The target was a CSD domain-containing protein, possibly a single domain of it.

Target sequence: MTTGTVKKLVSDRGFGFITADDGKDYFFHRDGLDRSLDFDRLSGGEKVTFEVESSPRGPRAAKVSAA

Starting nanobody (VHH), numbered sequentially along the chain: QVQLVESGGGSVQAGGSLRLSCAASGNLSSFKLLGWFRQAPGKEREGVAALRTSDGSTYYADSVKGRFTVSLDNAKNTVYLQMNSLKPEDTALYYCAASNIFFRDHVYFEEIYDYWGQGTQVTVSA

Predicted starting complex, target first:
Amino acid sequence: MTTGTVKKLVSDRGFGFITADDGKDYFFHRDGLDRSLDFDRLSGGEKVTFEVESSPRGPRAAKVSAA
Amino acid sequence: QVQLVESGGGSVQAGGSLRLSCAASGNLSSFKLLGWFRQAPGKEREGVAALRTSDGSTYYADSVKGRFTVSLDNAKNTVYLQMNSLKPEDTALYYCAASNIFFRDHVYFEEIYDYWGQGTQVTVSA
């Protein structure tokens, strides 16, 4: 489990970025949010927990939950 | 609305060189990130090279480092991919793309790119 803050949202395309507490950025898709979060209600700054998902394309977050 | 058109593809023997061009109908320097992707037959599309417009920083996939160079010519509004020491595994349809989003570790996430060209074919014979 990794903790971070929603930093960037691209609401019309259904994704965003989380900055983890270590300063690293993680991509997330709206489908990767759990039921504790509603993508359409995110505005940036929300504290979240997530699982790191290794990807050849770069760091990605899965199972994103309200912290 | 930006239209991207790749050119410069073709057939070449292994060890040869090609330069791809990507012309745009809108100002390329107004984007934050310009990228080159490729898709070989039967494979998923992959990032090859990218350029951050604000400072000219360049990014390369490990498979092309030292052989490929991405550059932007603002006067011609064109981004280039110089491909040297070509190998048969470089055979692919090559796309240019533009994004208004930049994160250093995500330059190859296709999701961040708003505009894509139709692709130009590069074929490298053994």

All structures and binding outcomes were computed, not measured.

The first variant had tyrosine in place of the binder's Asp105, a CDR3 residue that lay against Pro59 in a target loop. The predicted verdict was an impaired binder. No reliable pose emerged, so the cause was uncertain, though a bulky ring may have fitted poorly beside the proline.

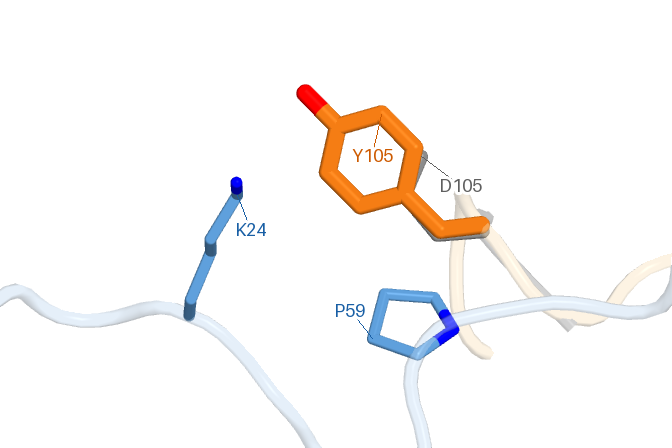
Tyrosine in place of Asp105 near target Lys24 and Pro59, with the old side chain gray, the new one orange and target residues blue. Only one of the repeated predictions is pictured each time, with dashes for its possible hydrogen bonds; a bond that most other predictions lack is treated as absent in the text.

Aspartate was tried in place of Phe109, also in CDR3, whose ring rested on the target's Phe27 and its loop residues Arg57 and Gly58. Predicted affinity following this replacement was much lower. The model could not place the variant with confidence. A charge beside an aromatic ring may have been costly to strip of water, despite the arginine nearby.

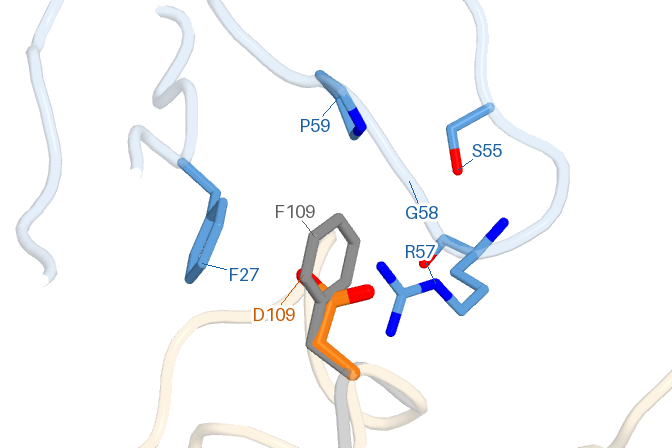
Aspartate in place of Phe109, laid onto the earlier design's pose, with target Phe27, Arg57 and Gly58.

Isoleucine was put in place of the binder's Phe103, which contacted Lys7, Lys8, Phe17 and Asp25 on the target. Applied to the running best, still the starting design, it was predicted to disfavor binding strongly. The binding geometry was left unresolved. A side chain that branches close to the backbone may have lacked the reach or shape for this partly charged patch.

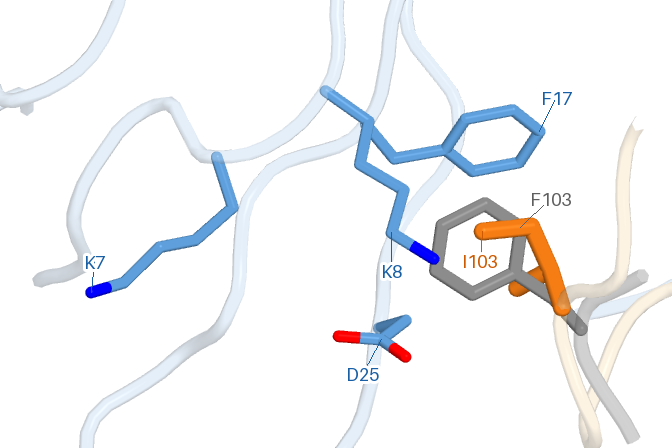
Isoleucine in place of Phe103, with target Lys7, Lys8, Phe17 and Asp25.

The next variant had asparagine in place of Phe109, the binder residue lying across target Phe27, Arg57 and Gly58. The model indicated a stronger interface, and this became the running best. Asn109 touched only Phe27. The binder's His106 moved its hydrogen bond from the backbone of target Pro59 to that of Asp25, and gained contact with Tyr26 and Phe27. The binder's Glu111 lost contact with target Phe15. A smaller, neutral residue may have let CDR3 settle against the target's strands without the charge that aspartate had brought.

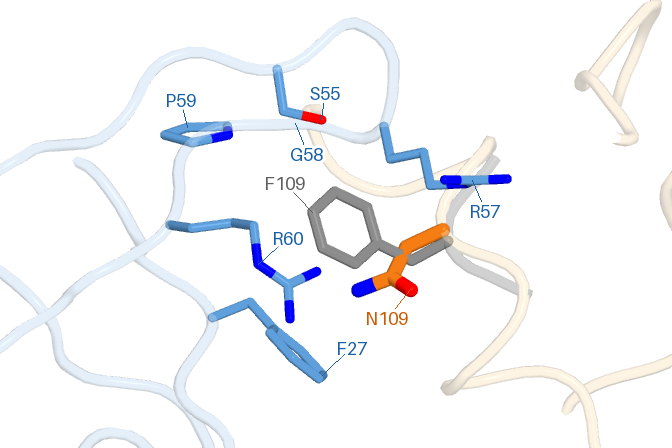
Asparagine in place of Phe109, with target Phe27 and the loop around Arg57 and Gly58.

Glutamine in place of Asp105 was combined with glutamate in place of Tyr108. The aspartate had contacted target Pro59, while the tyrosine only grazed Pro56 and Arg57. The computed verdict was a poorer binder. Both new residues kept those contacts, but the binder's His106, Asn109 and Ile112 lost touch with target Tyr26, Phe27 and Phe15, respectively. His106 regained its bond to the target's Pro59 backbone. Looser packing on the aromatic residues was a plausible cause, though neither replacement could be singled out.

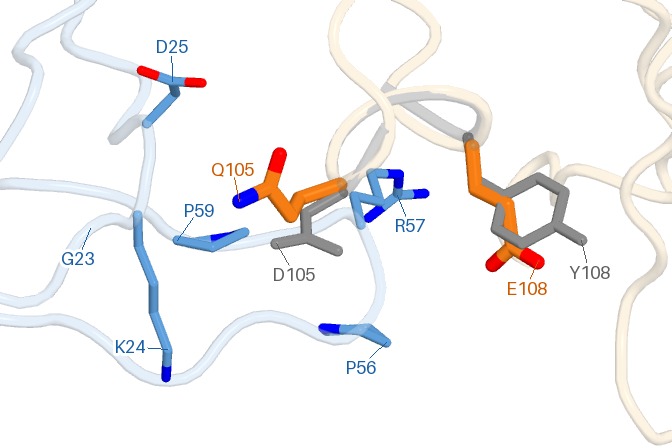
Glutamine in place of Asp105 and glutamate in place of Tyr108, with target Pro56, Arg57 and Pro59.

Histidine was tested in place of the binder's Glu111, which made a backbone hydrogen bond to target Arg13 and leaned on Phe27. Modelled affinity turned out lower. His111 preserved both interactions and also reached target Phe15, so the contacts did not explain the decline. Removing a negative charge from an arginine-rich neighborhood may have contributed.

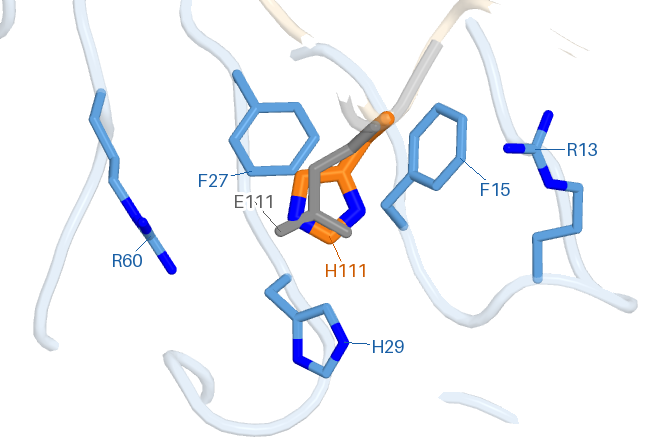
Histidine in place of Glu111, with target Arg13, Phe15, Phe27 and Arg60.

Another variant carried threonine in place of Ile101, which sat on Phe15 in a target strand. On the running best, this was predicted to disfavor binding markedly. Thr101 touched target Phe17 instead, the binder's Ile112 lost that ring, and the binder's Lys32 came close to the like charge of target Lys8. The smaller, more polar side chain probably covered the aromatic surface less well.

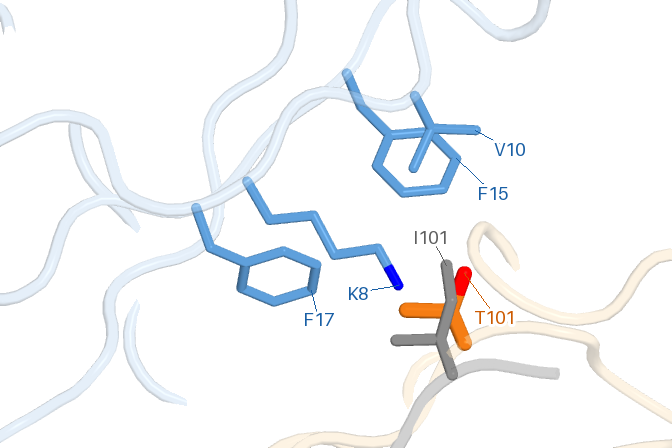
Threonine in place of Ile101, with target Lys8, Val10, Phe15 and Phe17.

Leucine was then put in place of Glu111, the binder residue that met target Phe27 and bonded through its backbone to Arg13. The model indicated a much weaker interface and gave no dependable pose. Since histidine had also fared poorly, this position appeared to benefit more from an acid than from extra packing.

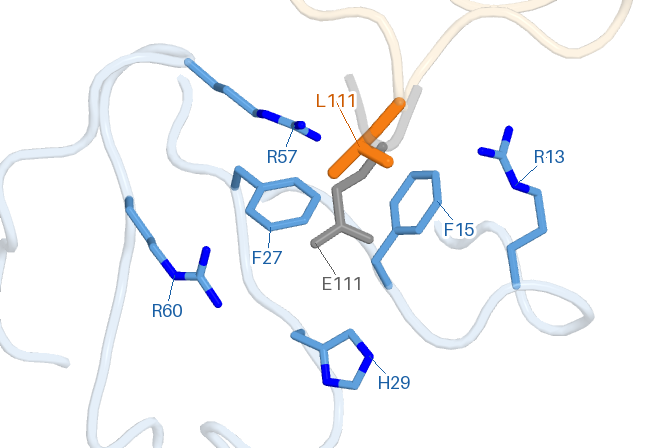
Leucine in place of Glu111, with target Arg13, Phe27, Arg57 and Arg60.

Aspartate in place of Ile101 was paired with glutamate in place of Asn109. The old residues had contacted target Phe15 and Phe27, respectively. The predicted verdict was a severely impaired binder. Its position on the target was uncertain. Each replacement introduced a charge where the binder had met an aromatic ring, consistent with earlier losses at both positions, but their effects could not be separated.

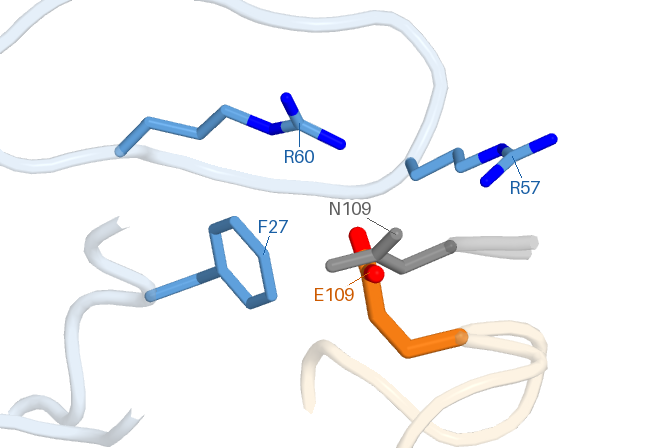
Glutamate in place of Asn109, with target Phe27, Arg57 and Arg60.

Threonine was tried in place of the binder's Tyr108, which only brushed target Pro56 and Arg57. Computed affinity fell sharply. No trustworthy complex was obtained, and such slight contact did not account for the loss. The tyrosine may have supported the shape of CDR3 itself.

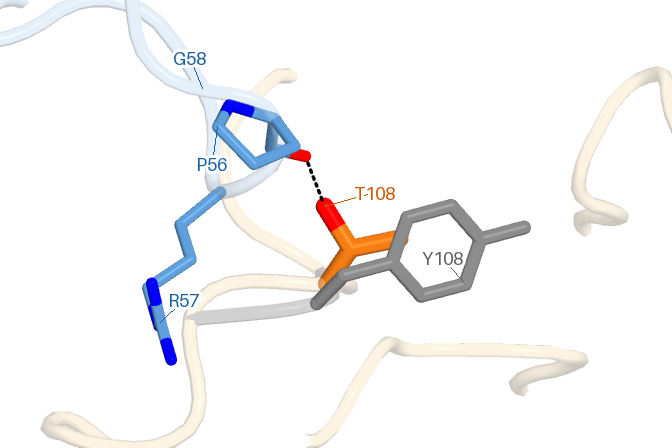
Threonine in place of Tyr108, with target Pro56, Arg57 and Gly58.

Leucine was introduced in place of the binder's Ile112, which rested on target Phe15 and Phe17. Applied to the running best, it was predicted to disfavor binding. Leu112 touched both rings and Phe27 as well, so lost contact was not the explanation. Isoleucine's branching may have suited the local backbone better.

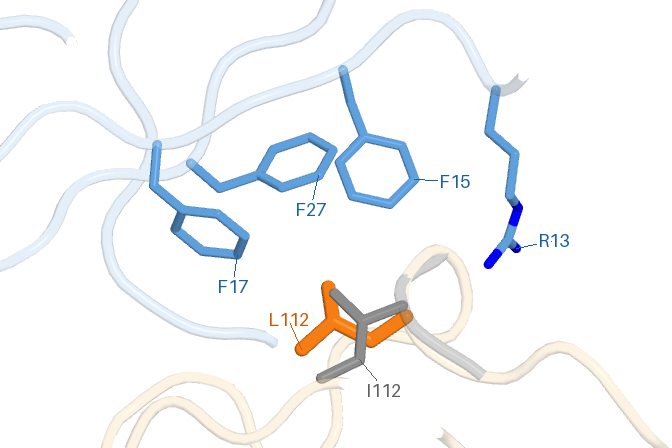
Leucine in place of Ile112, with target Phe15, Phe17 and Phe27.

The following variant had aspartate in place of the binder's Glu110, which formed a salt bridge with target Arg57. According to the model, this strengthened the interface, and it became the running best, carrying Asn109 forward. Asp110 kept the salt bridge, while Asn109 lost contact with target Phe27. The contacts offered no clear reason for the gain, although a shorter acid has less flexibility to give up when it pairs.

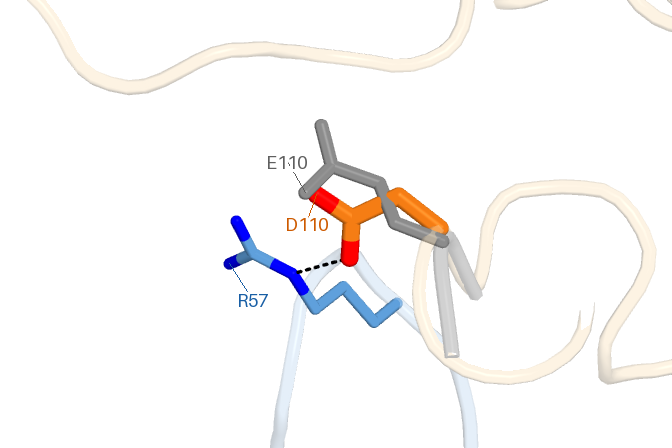
Aspartate in place of Glu110, with target Arg57.

Aspartate was also tried in place of the binder's Tyr113, which made only marginal contact with Arg13 in a target loop. The modelled verdict was a far poorer binder. No pose could be assigned with confidence. An acid near an arginine was evidently not enough, and the tyrosine may have been needed to brace CDR3.

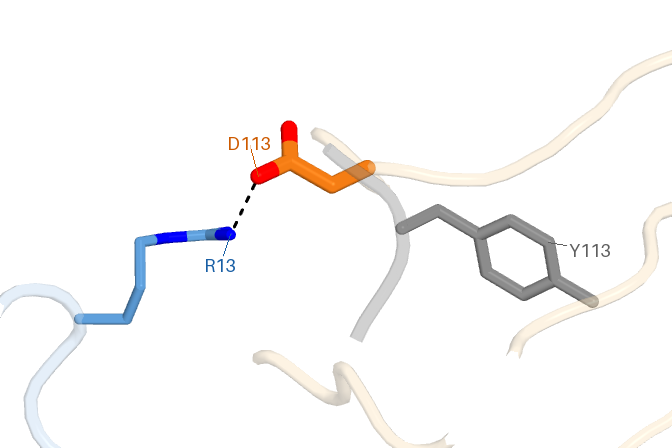
Aspartate in place of Tyr113, with target Arg13.

Alanine in place of Phe103 was combined with valine in place of Ile112. The phenylalanine had contacted target Lys8, Phe17 and Asp25, and the isoleucine now spanned target Phe15, Phe17 and Phe27. Predicted affinity was lower. Ala103 retained only Phe17, and Val112 retained Phe27 while adding a backbone hydrogen bond to target Arg13. The binder's Ile101 picked up target Val10. The shorter side chains probably left the strands less well covered, though the share of each was unknown.

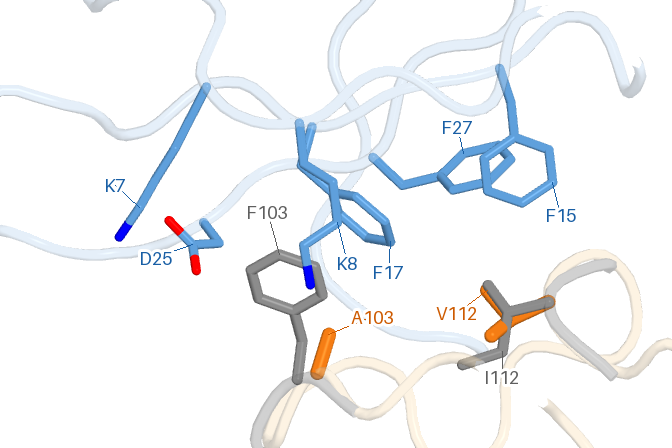
Valine in place of Ile112 and alanine in place of Phe103, with target Lys8, Phe15, Phe17, Asp25 and Phe27.

Lysine in place of Phe103 came together with alanine in place of Asp114. The phenylalanine had lain against target Lys8, Phe17 and Asp25, and the aspartate had formed a salt bridge with target Arg13. Applied to the running best, the pair was predicted to favor binding, and both were carried forward with Asn109 and Asp110. Lys103 stayed against Phe17 and formed a salt bridge with Asp25. Ala114 only skimmed Arg13, and the binder's His106 lost contact with target Gly58. Lysine plausibly suited the site because its long hydrocarbon stem could cover the ring while its amine reached the acid. Neither replacement was tested alone, however, so the gain belonged to the pair.

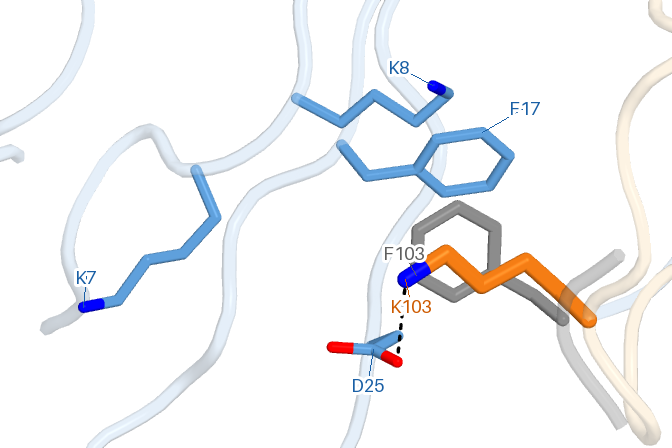
Lysine in place of Phe103, with target Lys7, Lys8, Phe17 and Asp25.

Serine in place of Asn109 was paired with tryptophan in place of Tyr113. By this stage the asparagine contacted target Arg57, and the tyrosine made a backbone hydrogen bond to target Arg13. The model indicated a greatly weakened interface and did not settle on a reliable pose. Either replacement could have disturbed the conformation of CDR3.

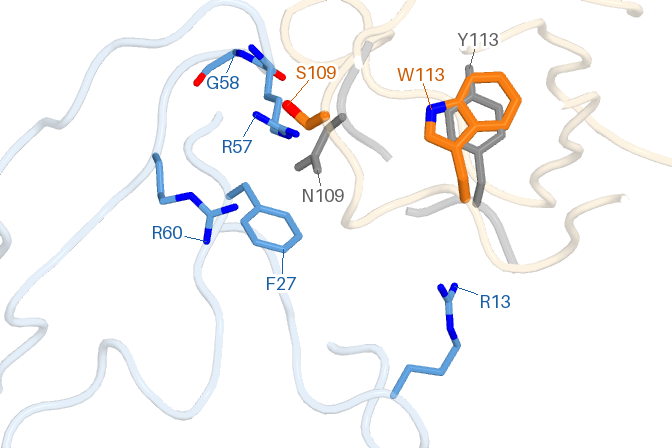
Serine in place of Asn109 and tryptophan in place of Tyr113, laid onto the earlier design's pose, with target Arg13, Phe27 and Arg57.

Glutamine in place of Asp110 was tested with glycine in place of Ala114. The aspartate had been salt-bridged to target Arg57, and the alanine lay at the edge of target Arg13. The predicted verdict was a badly impaired binder. Gln110 still touched Arg57 but could not pair charges with it, Gly114 remained peripheral, and the binder's His106 regained target Gly58. The missing salt bridge was a likely cause, although glycine could also have loosened the loop.

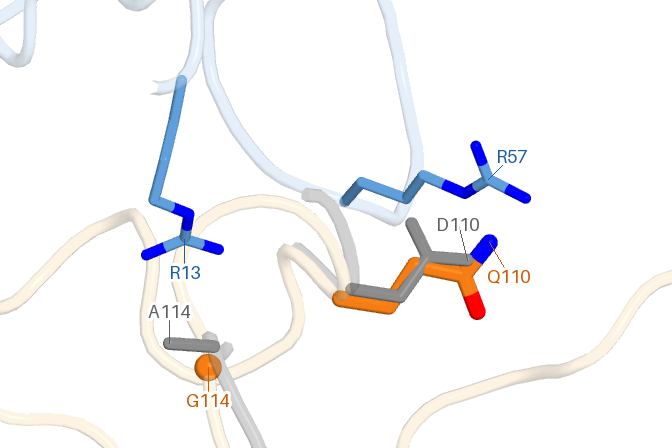
Glutamine in place of Asp110 and glycine in place of Ala114, with target Arg13 and Arg57.

Tryptophan was put in place of the binder's Asn109, which lay against target Arg57. Computed affinity turned out much lower. Trp109 contacted target Phe27, Arg57, Gly58 and Arg60 and hydrogen-bonded to the Arg57 backbone. However, the binder's framework Arg45 lost its backbone bond to target Arg57, and its Asp105 left target Pro59. The binder's His106 switched its bond from the target's Asp25 backbone back to Pro59, as in the starting design with Phe109. A large ring here seemed to gain local contact at the expense of the surrounding fit.

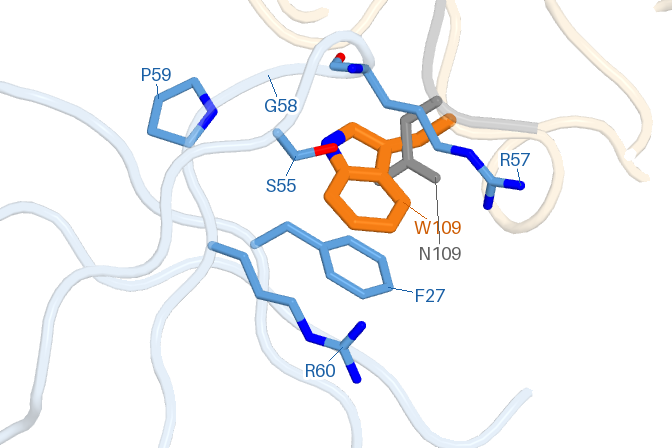
Tryptophan in place of Asn109, with target Phe27, Arg57, Gly58, Pro59 and Arg60.

The best design overall had lysine in place of Phe103, asparagine in place of Phe109, aspartate in place of Glu110 and alanine in place of Asp114. It was predicted to bind far better than the starting nanobody, and its interface was modelled with confidence.

Final sequence: QVQLVESGGGSVQAGGSLRLSCAASGNLSSFKLLGWFRQAPGKEREGVAALRTSDGSTYYADSVKGRFTVSLDNAKNTVYLQMNSLKPEDTALYYCAASNIFKRDHVYNDEIYAYWGQGTQVTVSA

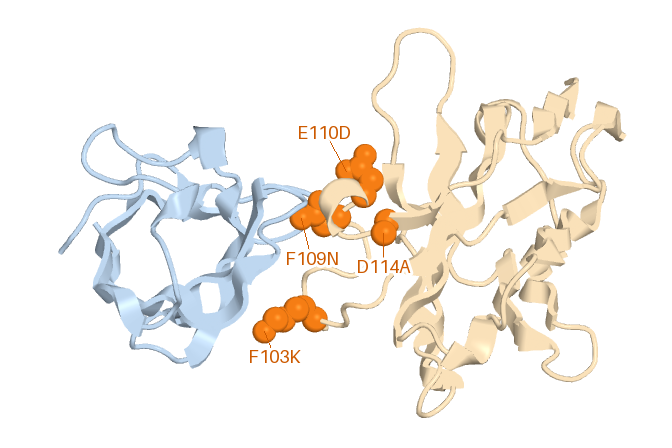
The whole final complex, with the target pale blue, the binder pale orange and the side chains that differ from the start as orange spheres.

The predictions favored a CDR3 that covered the target's aromatic residues and paired with the charges around them. Isoleucine was preferred at binder position 101, against target Lys8, Phe15 and Phe17, and at 112, against target Phe15 and Phe27. The binder's His106, never replaced, contacted target Phe17, Tyr26, Phe27 and Pro59 and bonded to the Asp25 backbone. At binder position 103, a long, positively charged side chain reaching target Asp25 was favored, at least alongside alanine at 114.

Acids were preferred at binder positions 110 and 111, with Asp110 pairing with target Arg57 and Glu111 with target Arg60. The framework's Glu44 and Arg45 also held target Arg57, while binder residues 111 to 113 made backbone hydrogen bonds to target Arg13. Asparagine, small and neutral, did best at binder position 109, and the predictions favored retaining the binder's Asp105, Tyr108 and Tyr113 despite their modest contacts.

They disfavored polar residues at binder position 101, isoleucine at 103, acids or large rings at 109, and loss of the negative charge at 111 and probably at 110. Additional contacts alone were a poor guide, since histidine at 111, leucine at 112 and tryptophan at 109 each touched more of the target yet lowered predicted affinity.